User: How can a nanobody grip a surface where greasy side chains lie among charges of both signs? It has to cover the nonpolar parts without stranding a charge away from water. The target is a DUF1488 domain-containing protein from Hyphomicrobiales.

Target: MKLEAIETNYTDVLDGVAFSMGCAGMRVVVIVTNEALVRMGLPMEDARRDPFLKEHLPLWQEIASAKFERGNYENRGSRVRILPRDLALVQFSRAS

Starting nanobody: QVQLQESGGGLVQAGGSLRLSCAASGSIYRLPWFGWYRQAPGKEREQVAGILGLLVTNYADSVKGRFTISRDNDTVYLQMNSLKPEDTAVYYCAAMSPRDLVRRDKPDYWGQGTQVTVSS

The predicted pose of the binder on its target:
Amino acid sequence: MKLEAIETNYTDVLDGVAFSMGCAGMRVVVIVTNEALVRMGLPMEDARRDPFLKEHLPLWQEIASAKFERGNYENRGSRVRILPRDLALVQFSRAS
Amino acid sequence: QVQLQESGGGLVQAGGSLRLSCAASGSIYRLPWFGWYRQAPGKEREQVAGILGLLVTNYADSVKGRFTISRDNDTVYLQMNSLKPEDTAVYYCAAMSPRDLVRRDKPDYWGQGTQVTVSS
Repeated sequence: MKLEAIETNYTDVLDGVAFSMGCAGMRVVVIVTNEALVRMGLPMEDARRDPFLKEHLPLWQEIASAKFERGNYENRGSRVRILPRDLALVQFSRAS
Repeated sequence: QVQLQESGGGLVQAGGSLRLSCAASGSIYRLPWFGWYRQAPGKEREQVAGILGLLVTNYADSVKGRFTISRDNDTVYLQMNSLKPEDTAVYYCAAMSPRDLVRRDKPDYWGQGTQVTVSS
């Protein structure tokens, strides 16, 4: 089963930020933990925070999908948590 | 508009060390990925190191254990130890947007390069 991008907004939660993805018509909550945000370089300035989150959404979606496909989820599949160690799931580019 | 500027290149004897720096400017938000590439005369440009966020790194097999990429905000470093003549090349700093990473595209942003020459 694959996660699909859906129309979503970020919501602040106790341990990070949350957004939604879909799977077979069901909503799956993705939480990017505070520690993962910090490791990714979350700006300290409030004015730079929302642009940072918006621009990184595709990365968070890619990581969440990879974890979901491996069965690495919570709450019987309705929640995926992105931890600092999960950042290694992003493979970077090749030489130009 | 993002601009990348490398510094720290030069001439060094085999077995020596150099530290390259790359200053990024012009970004409204922090770019997620930086890398170092190198190109020797007559060869294709190759990636030697990458860093995702502040701490997630990877390396080409030819430099593992000798080179270390690190990042402090929008400044990226490459510590090169135990240098060999085959490390002689122009070294380039590069950066990717989140979309480039997901699509596995080549970096959008490149520096102008800094020469590293390792004599035997």

Model: The starting design uses all three binding loops. CDR1 lies near target G41, F52 and E55, CDR2 near target R39, M40 and L87, and CDR3 around target L59. Numbering is sequential along each chain and follows no antibody scheme. Every structure and binding change here is computed by a model rather than measured.

User: What does P98F do in the first trial?

Model: It is predicted to destabilize the complex. This CDR3 proline rests against target E55, H56 and L59. The variant cannot be placed reliably, but phenylalanine may be too bulky, or the loop may need proline's rigidity.

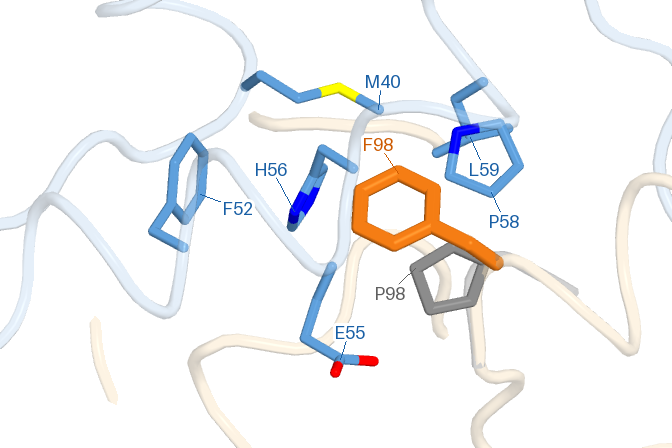
P98F is overlaid on the earlier pose near target E55, H56 and L59, with the old side chain gray, the new one orange and target residues blue. Throughout, dashed lines are the polar contacts of just the one model drawn; the text goes by what most predictions agree on, which may be fewer bonds.

User: And Y29F+N58D?

Model: Predicted binding is about the same, so the starting design remains the current lead. In CDR1, F29 still touches target E55 but loses the hydrogen bond to it and the contact with P51. In CDR2, position 58 lets go of target F92, and binder P32 also leaves target H56. These contacts appear dispensable here.

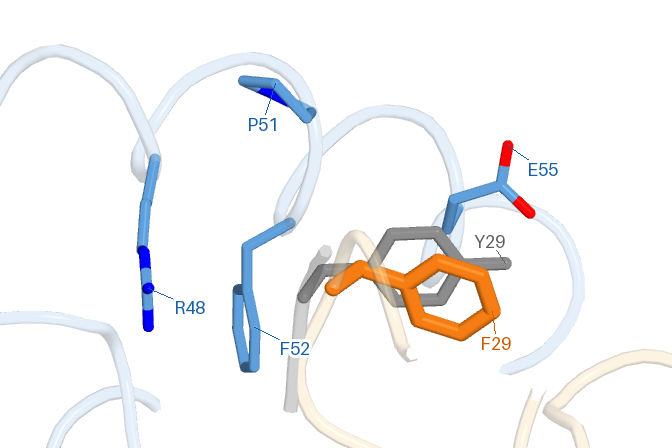
Y29F is shown with target R48, P51, F52 and E55.

User: What about P98R+K106Q?

Model: This CDR3 pair is expected to hurt. Binder K106 has no stable target partner, so losing the proline's packing is the likelier cause, though the pose is uncertain and neither substitution is isolated.

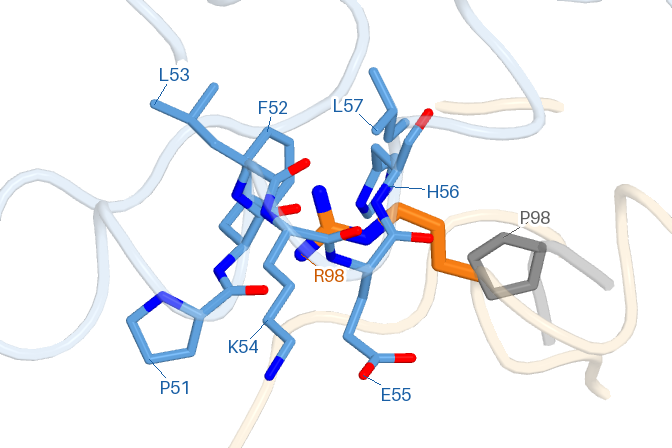
P98R is overlaid on the earlier pose near target F52, E55 and H56.

User: How does V102E fare?

Model: It is predicted to bind more weakly. The CDR3 valine sits against target P58 and L59. Glutamate's placement is unresolved, but a charge plausibly suits that nonpolar patch poorly.

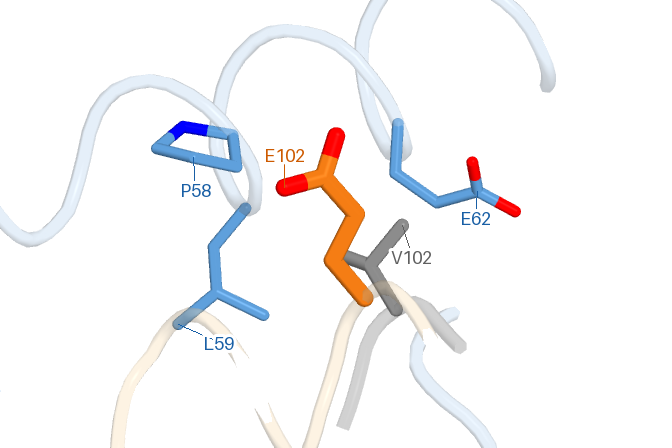
V102E is overlaid on the earlier pose beside target P58, L59 and E62.

User: What happens with G53K?

Model: It gives a predicted loss. This CDR2 glycine only grazes target R39 and M40. No dependable pose emerges, but lysine could crowd the site or repel that arginine.

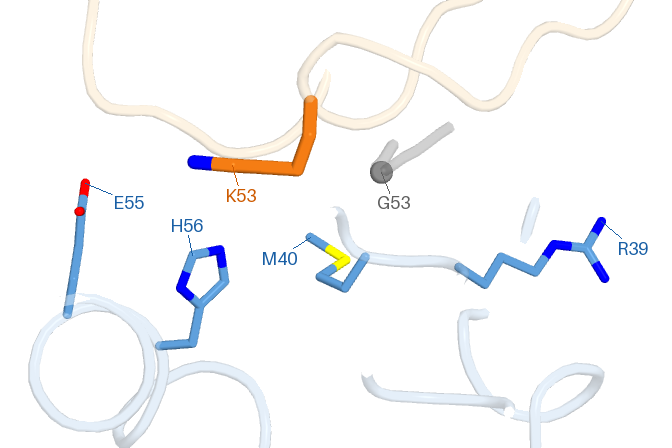
G53K appears with target R39, M40, E55 and H56.

User: And Y29H+R30F?

Model: Little change is predicted, and the pair is not kept. In the current lead, Y29 hydrogen-bonds to target E55, while R30 bonds to the backbone of target G41, touches F52 and lies near the like-charged R48. Relief of repulsion might offset lost bonds, but the variant's geometry is uncertain.

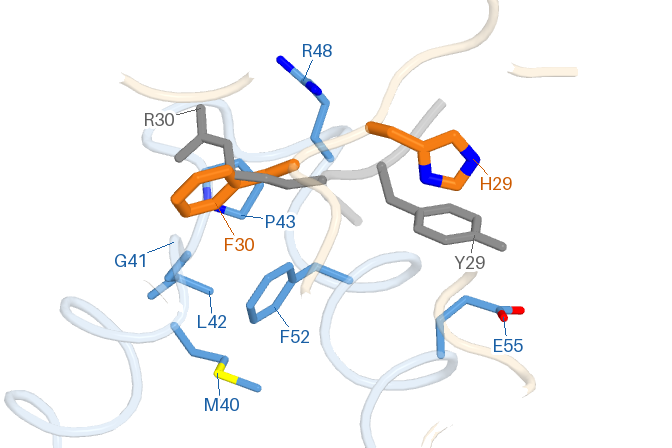
Y29H+R30F is overlaid on the earlier pose near target G41, R48, F52 and E55.

User: What does V102R do?

Model: It is expected to hurt. Its contacts cannot be assigned, but with both charges disfavored here, target P58 and L59 seem to prefer a compact nonpolar neighbor.

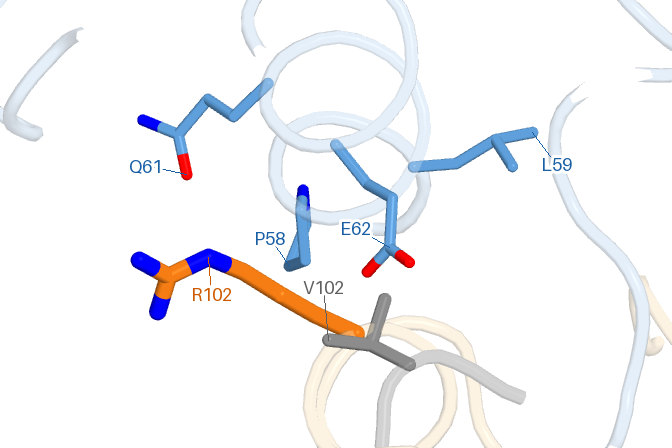
V102R is shown beside target P58, L59, Q61 and E62.

User: How about L55D?

Model: It is predicted to bind far more tightly and becomes the current lead. The CDR2 leucine merely leans on target R39, whereas aspartate forms a salt bridge with it. Giving that positive charge a negative partner probably explains the gain.

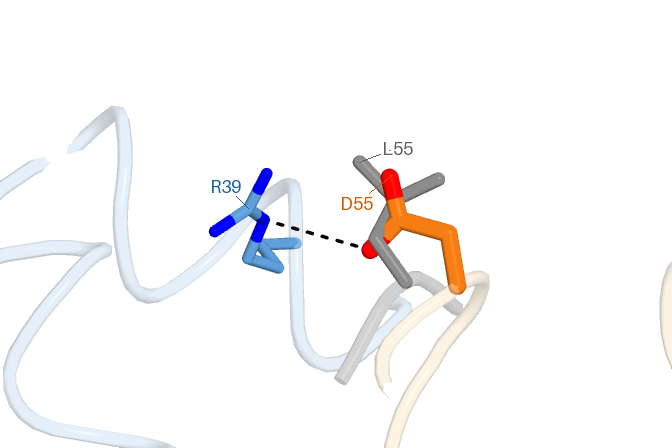
L55D is shown with target R39.

User: What comes of Y29F+L101E?

Model: A large predicted loss. In the current lead, Y29 only brushes the target, while L101 in CDR3 lies against target L59, V90 and R94. The variant has no trustworthy pose. Since Y29F is tolerated in an earlier pair, suspicion falls on putting glutamate in a largely greasy contact.

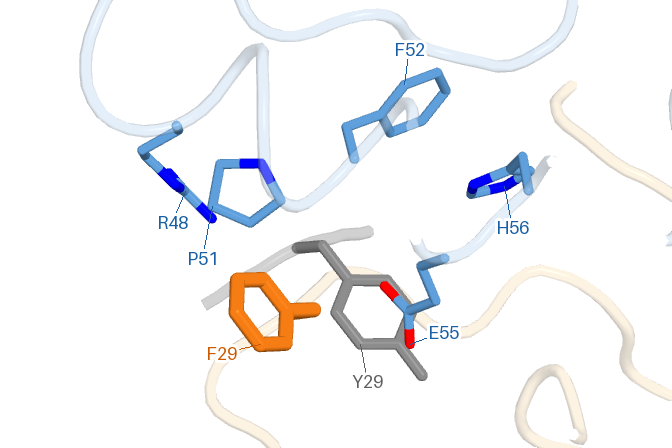
Y29F appears with target R48, P51, F52, E55 and H56.

User: And T57K+P98Y?

Model: The pair is predicted to destabilize the complex greatly. Beforehand, T57 in CDR2 skims target Q91, and binder P98 meets target E55 and H56. The new arrangement is unclear. Another loss on replacing P98 fits a need for proline, although the lysine may contribute.

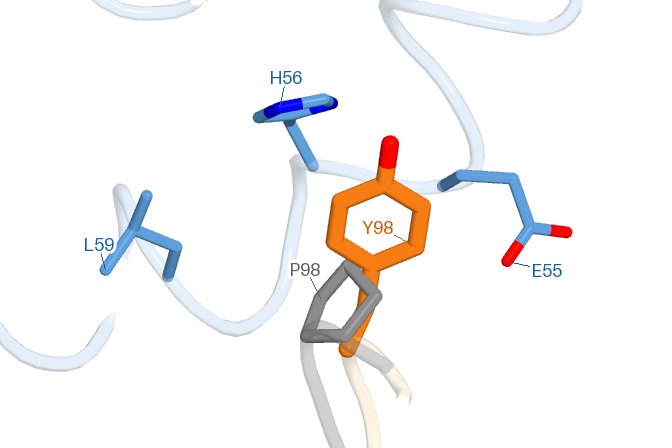
P98Y is shown with target E55, H56 and L59.

User: What about I28T+D100S?

Model: This is a large predicted gain, making it the current lead. Position 28 in CDR1 eases away from target P51, and position 100 in CDR3 has no lasting target contact before or after. Elsewhere, binder D55 gains packing with target R39, and binder M96 with target F92. The loops may settle better, but the contacts do not fully explain the gain or show which substitution supplies it.

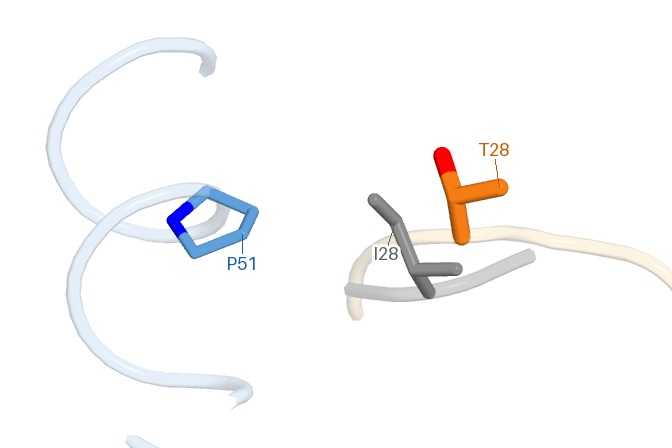
I28T is shown beside target P51.

User: How does V56I+S97T fare?

Model: It is expected to help and is carried forward. In CDR2, isoleucine keeps valine's contacts with target R39 and Q91 and also reaches L87. Position 97 in CDR3 has no regular target partner either way. The added nonpolar packing is a plausible cause, though neither substitution is tried alone.

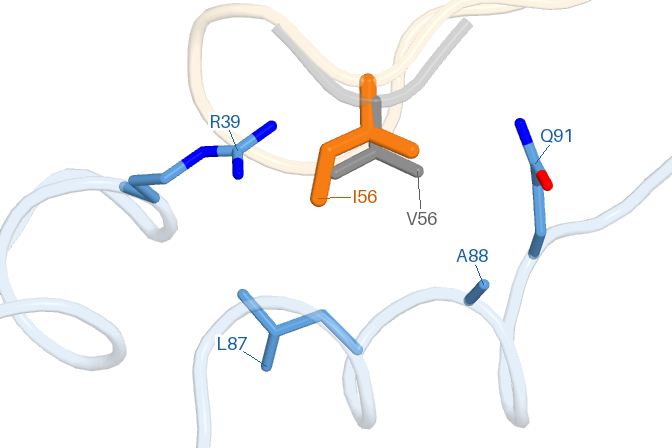
V56I appears with target R39, L87, A88 and Q91.

User: And R104Y+D105F?

Model: This CDR3 variant is predicted to bind more weakly. Binder R104 hydrogen-bonds to the backbone of target L89 and Q91, and tyrosine loses both bonds. Binder T57 also loses its bond to target Q91, and binder W33 and L52 shed some packing. New contacts, including binder F105 against target R94 and a bond from binder N58 to target Q91, apparently cannot compensate.

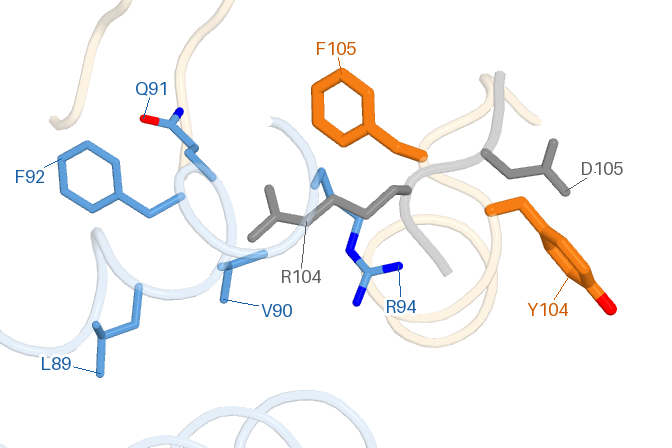
R104Y+D105F is shown with target L89, V90, Q91, F92 and R94.

User: What does K106P do?

Model: It is predicted to destabilize the complex. Neither residue holds onto the target, so the effect looks indirect. Binder M96 leaves target F92, and binder L101 trades target L59 and F92 for V90, suggesting that proline reshapes CDR3.

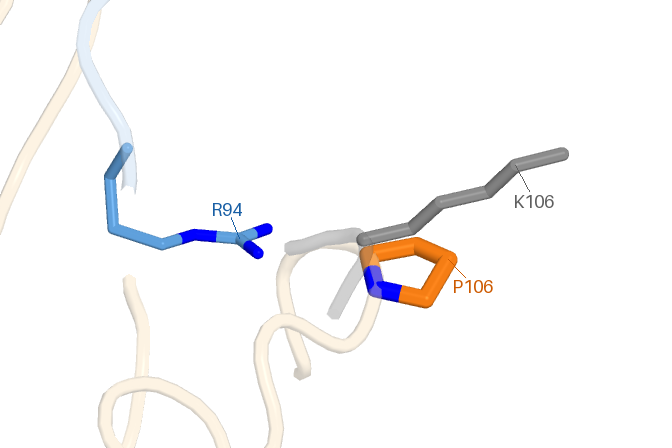
K106P is shown with target R94.

User: What about R104G?

Model: It brings a predicted loss. The bonds to the backbone of target L89 and Q91 vanish again, binder L52 and T57 lose contacts with Q91, and binder M96 leaves target F92. This single substitution supports a role for the arginine, though glycine's flexibility may add to the cost.

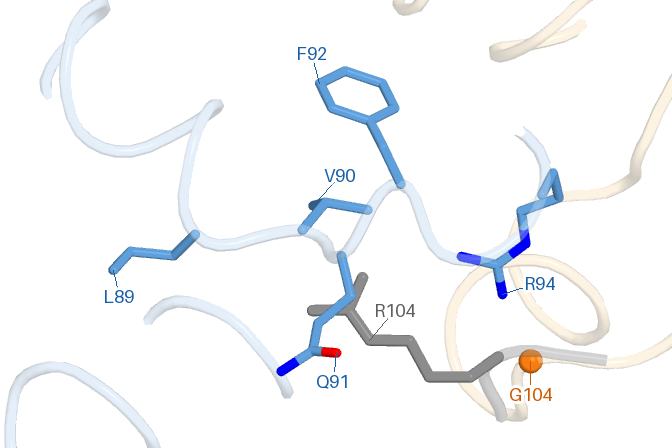
R104G appears with target L89, V90, Q91, F92 and R94.

User: And R30Y+G53Q?

Model: The pair is expected to hurt badly. It removes the arginine that bonds to target G41 and adds bulk beside target R39 and M40, and no reliable pose results. An earlier pair tolerates an aromatic at binder position 30, while G53K alone is disfavored, so losing glycine is the stronger suspect.

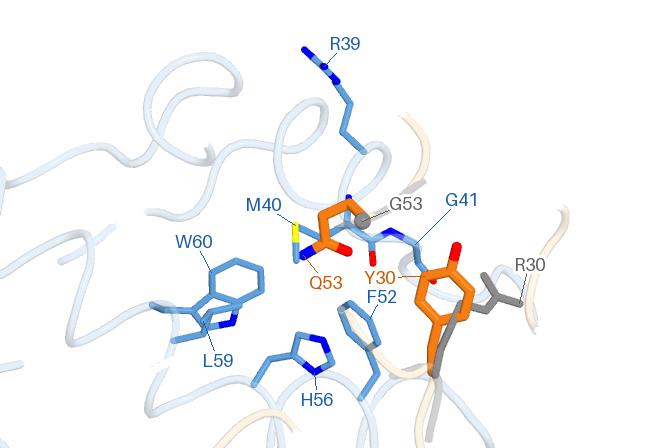
R30Y+G53Q is overlaid on the earlier pose near target R39, M40, G41 and F52.

User: How does P32A fare?

Model: Predicted binding is essentially unchanged, and the current lead stays. The CDR1 proline rests on target H56 and L59, whereas alanine only grazes M40 and H56. The pose shifts: binder R30 swaps its bond to target G41 for a salt bridge with E55, and binder Y29 moves from target E55 and H56 to F52. These exchanges may balance out.

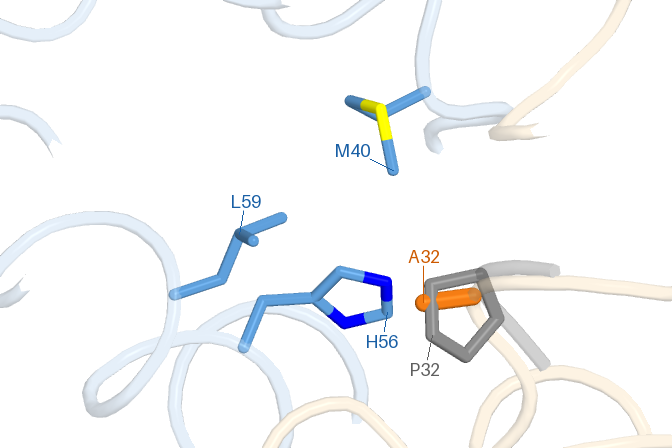
P32A is shown with target M40, H56 and L59.

User: Which design is best overall?

Model: The one carrying I28T+L55D+V56I+S97T+D100S. It is predicted to bind far more tightly than the start, with a confidently modelled interface.

Final sequence: QVQLQESGGGLVQAGGSLRLSCAASGSTYRLPWFGWYRQAPGKEREQVAGILGLDITNYADSVKGRFTISRDNDTVYLQMNSLKPEDTAVYYCAAMTPRSLVRRDKPDYWGQGTQVTVSS

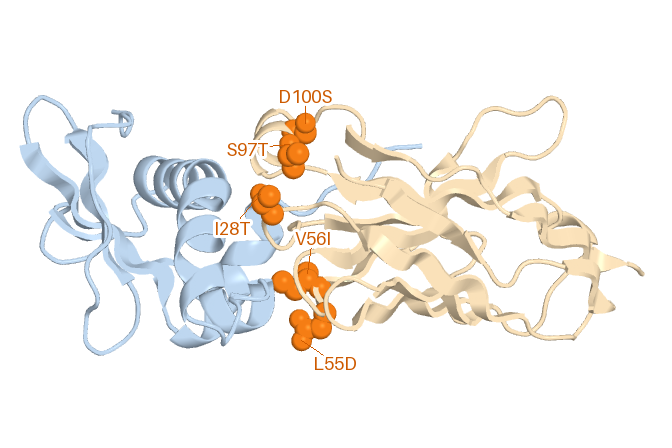
The final complex shows the target in pale blue and the binder in pale orange, with side chains that differ from the start as orange spheres.

User: So what does this target want from a binder?

Model: The predictions favor polar partners in specific places: aspartate at binder position 55 for target R39, and arginine at 104 for the backbone of target L89 and Q91. Backbone hydrogen bonds from binder L54 and T57 accompany them.

They also favor nonpolar packing, with binder P98, L101 and V102 around target L59, binder L52 and I56 against target L87, and binder W33 and M96 on target F92. Binder T28 with S100, and I56 with T97, are supported only as pairs. Binder Y29, R30 and P32 contact the target but seem more adaptable.

The predictions argue against charge at binder position 102 and probably 101, large side chains at 53 or 98, removing R104, and proline at 106, where even a residue outside the interface appears able to disturb the loop's packing.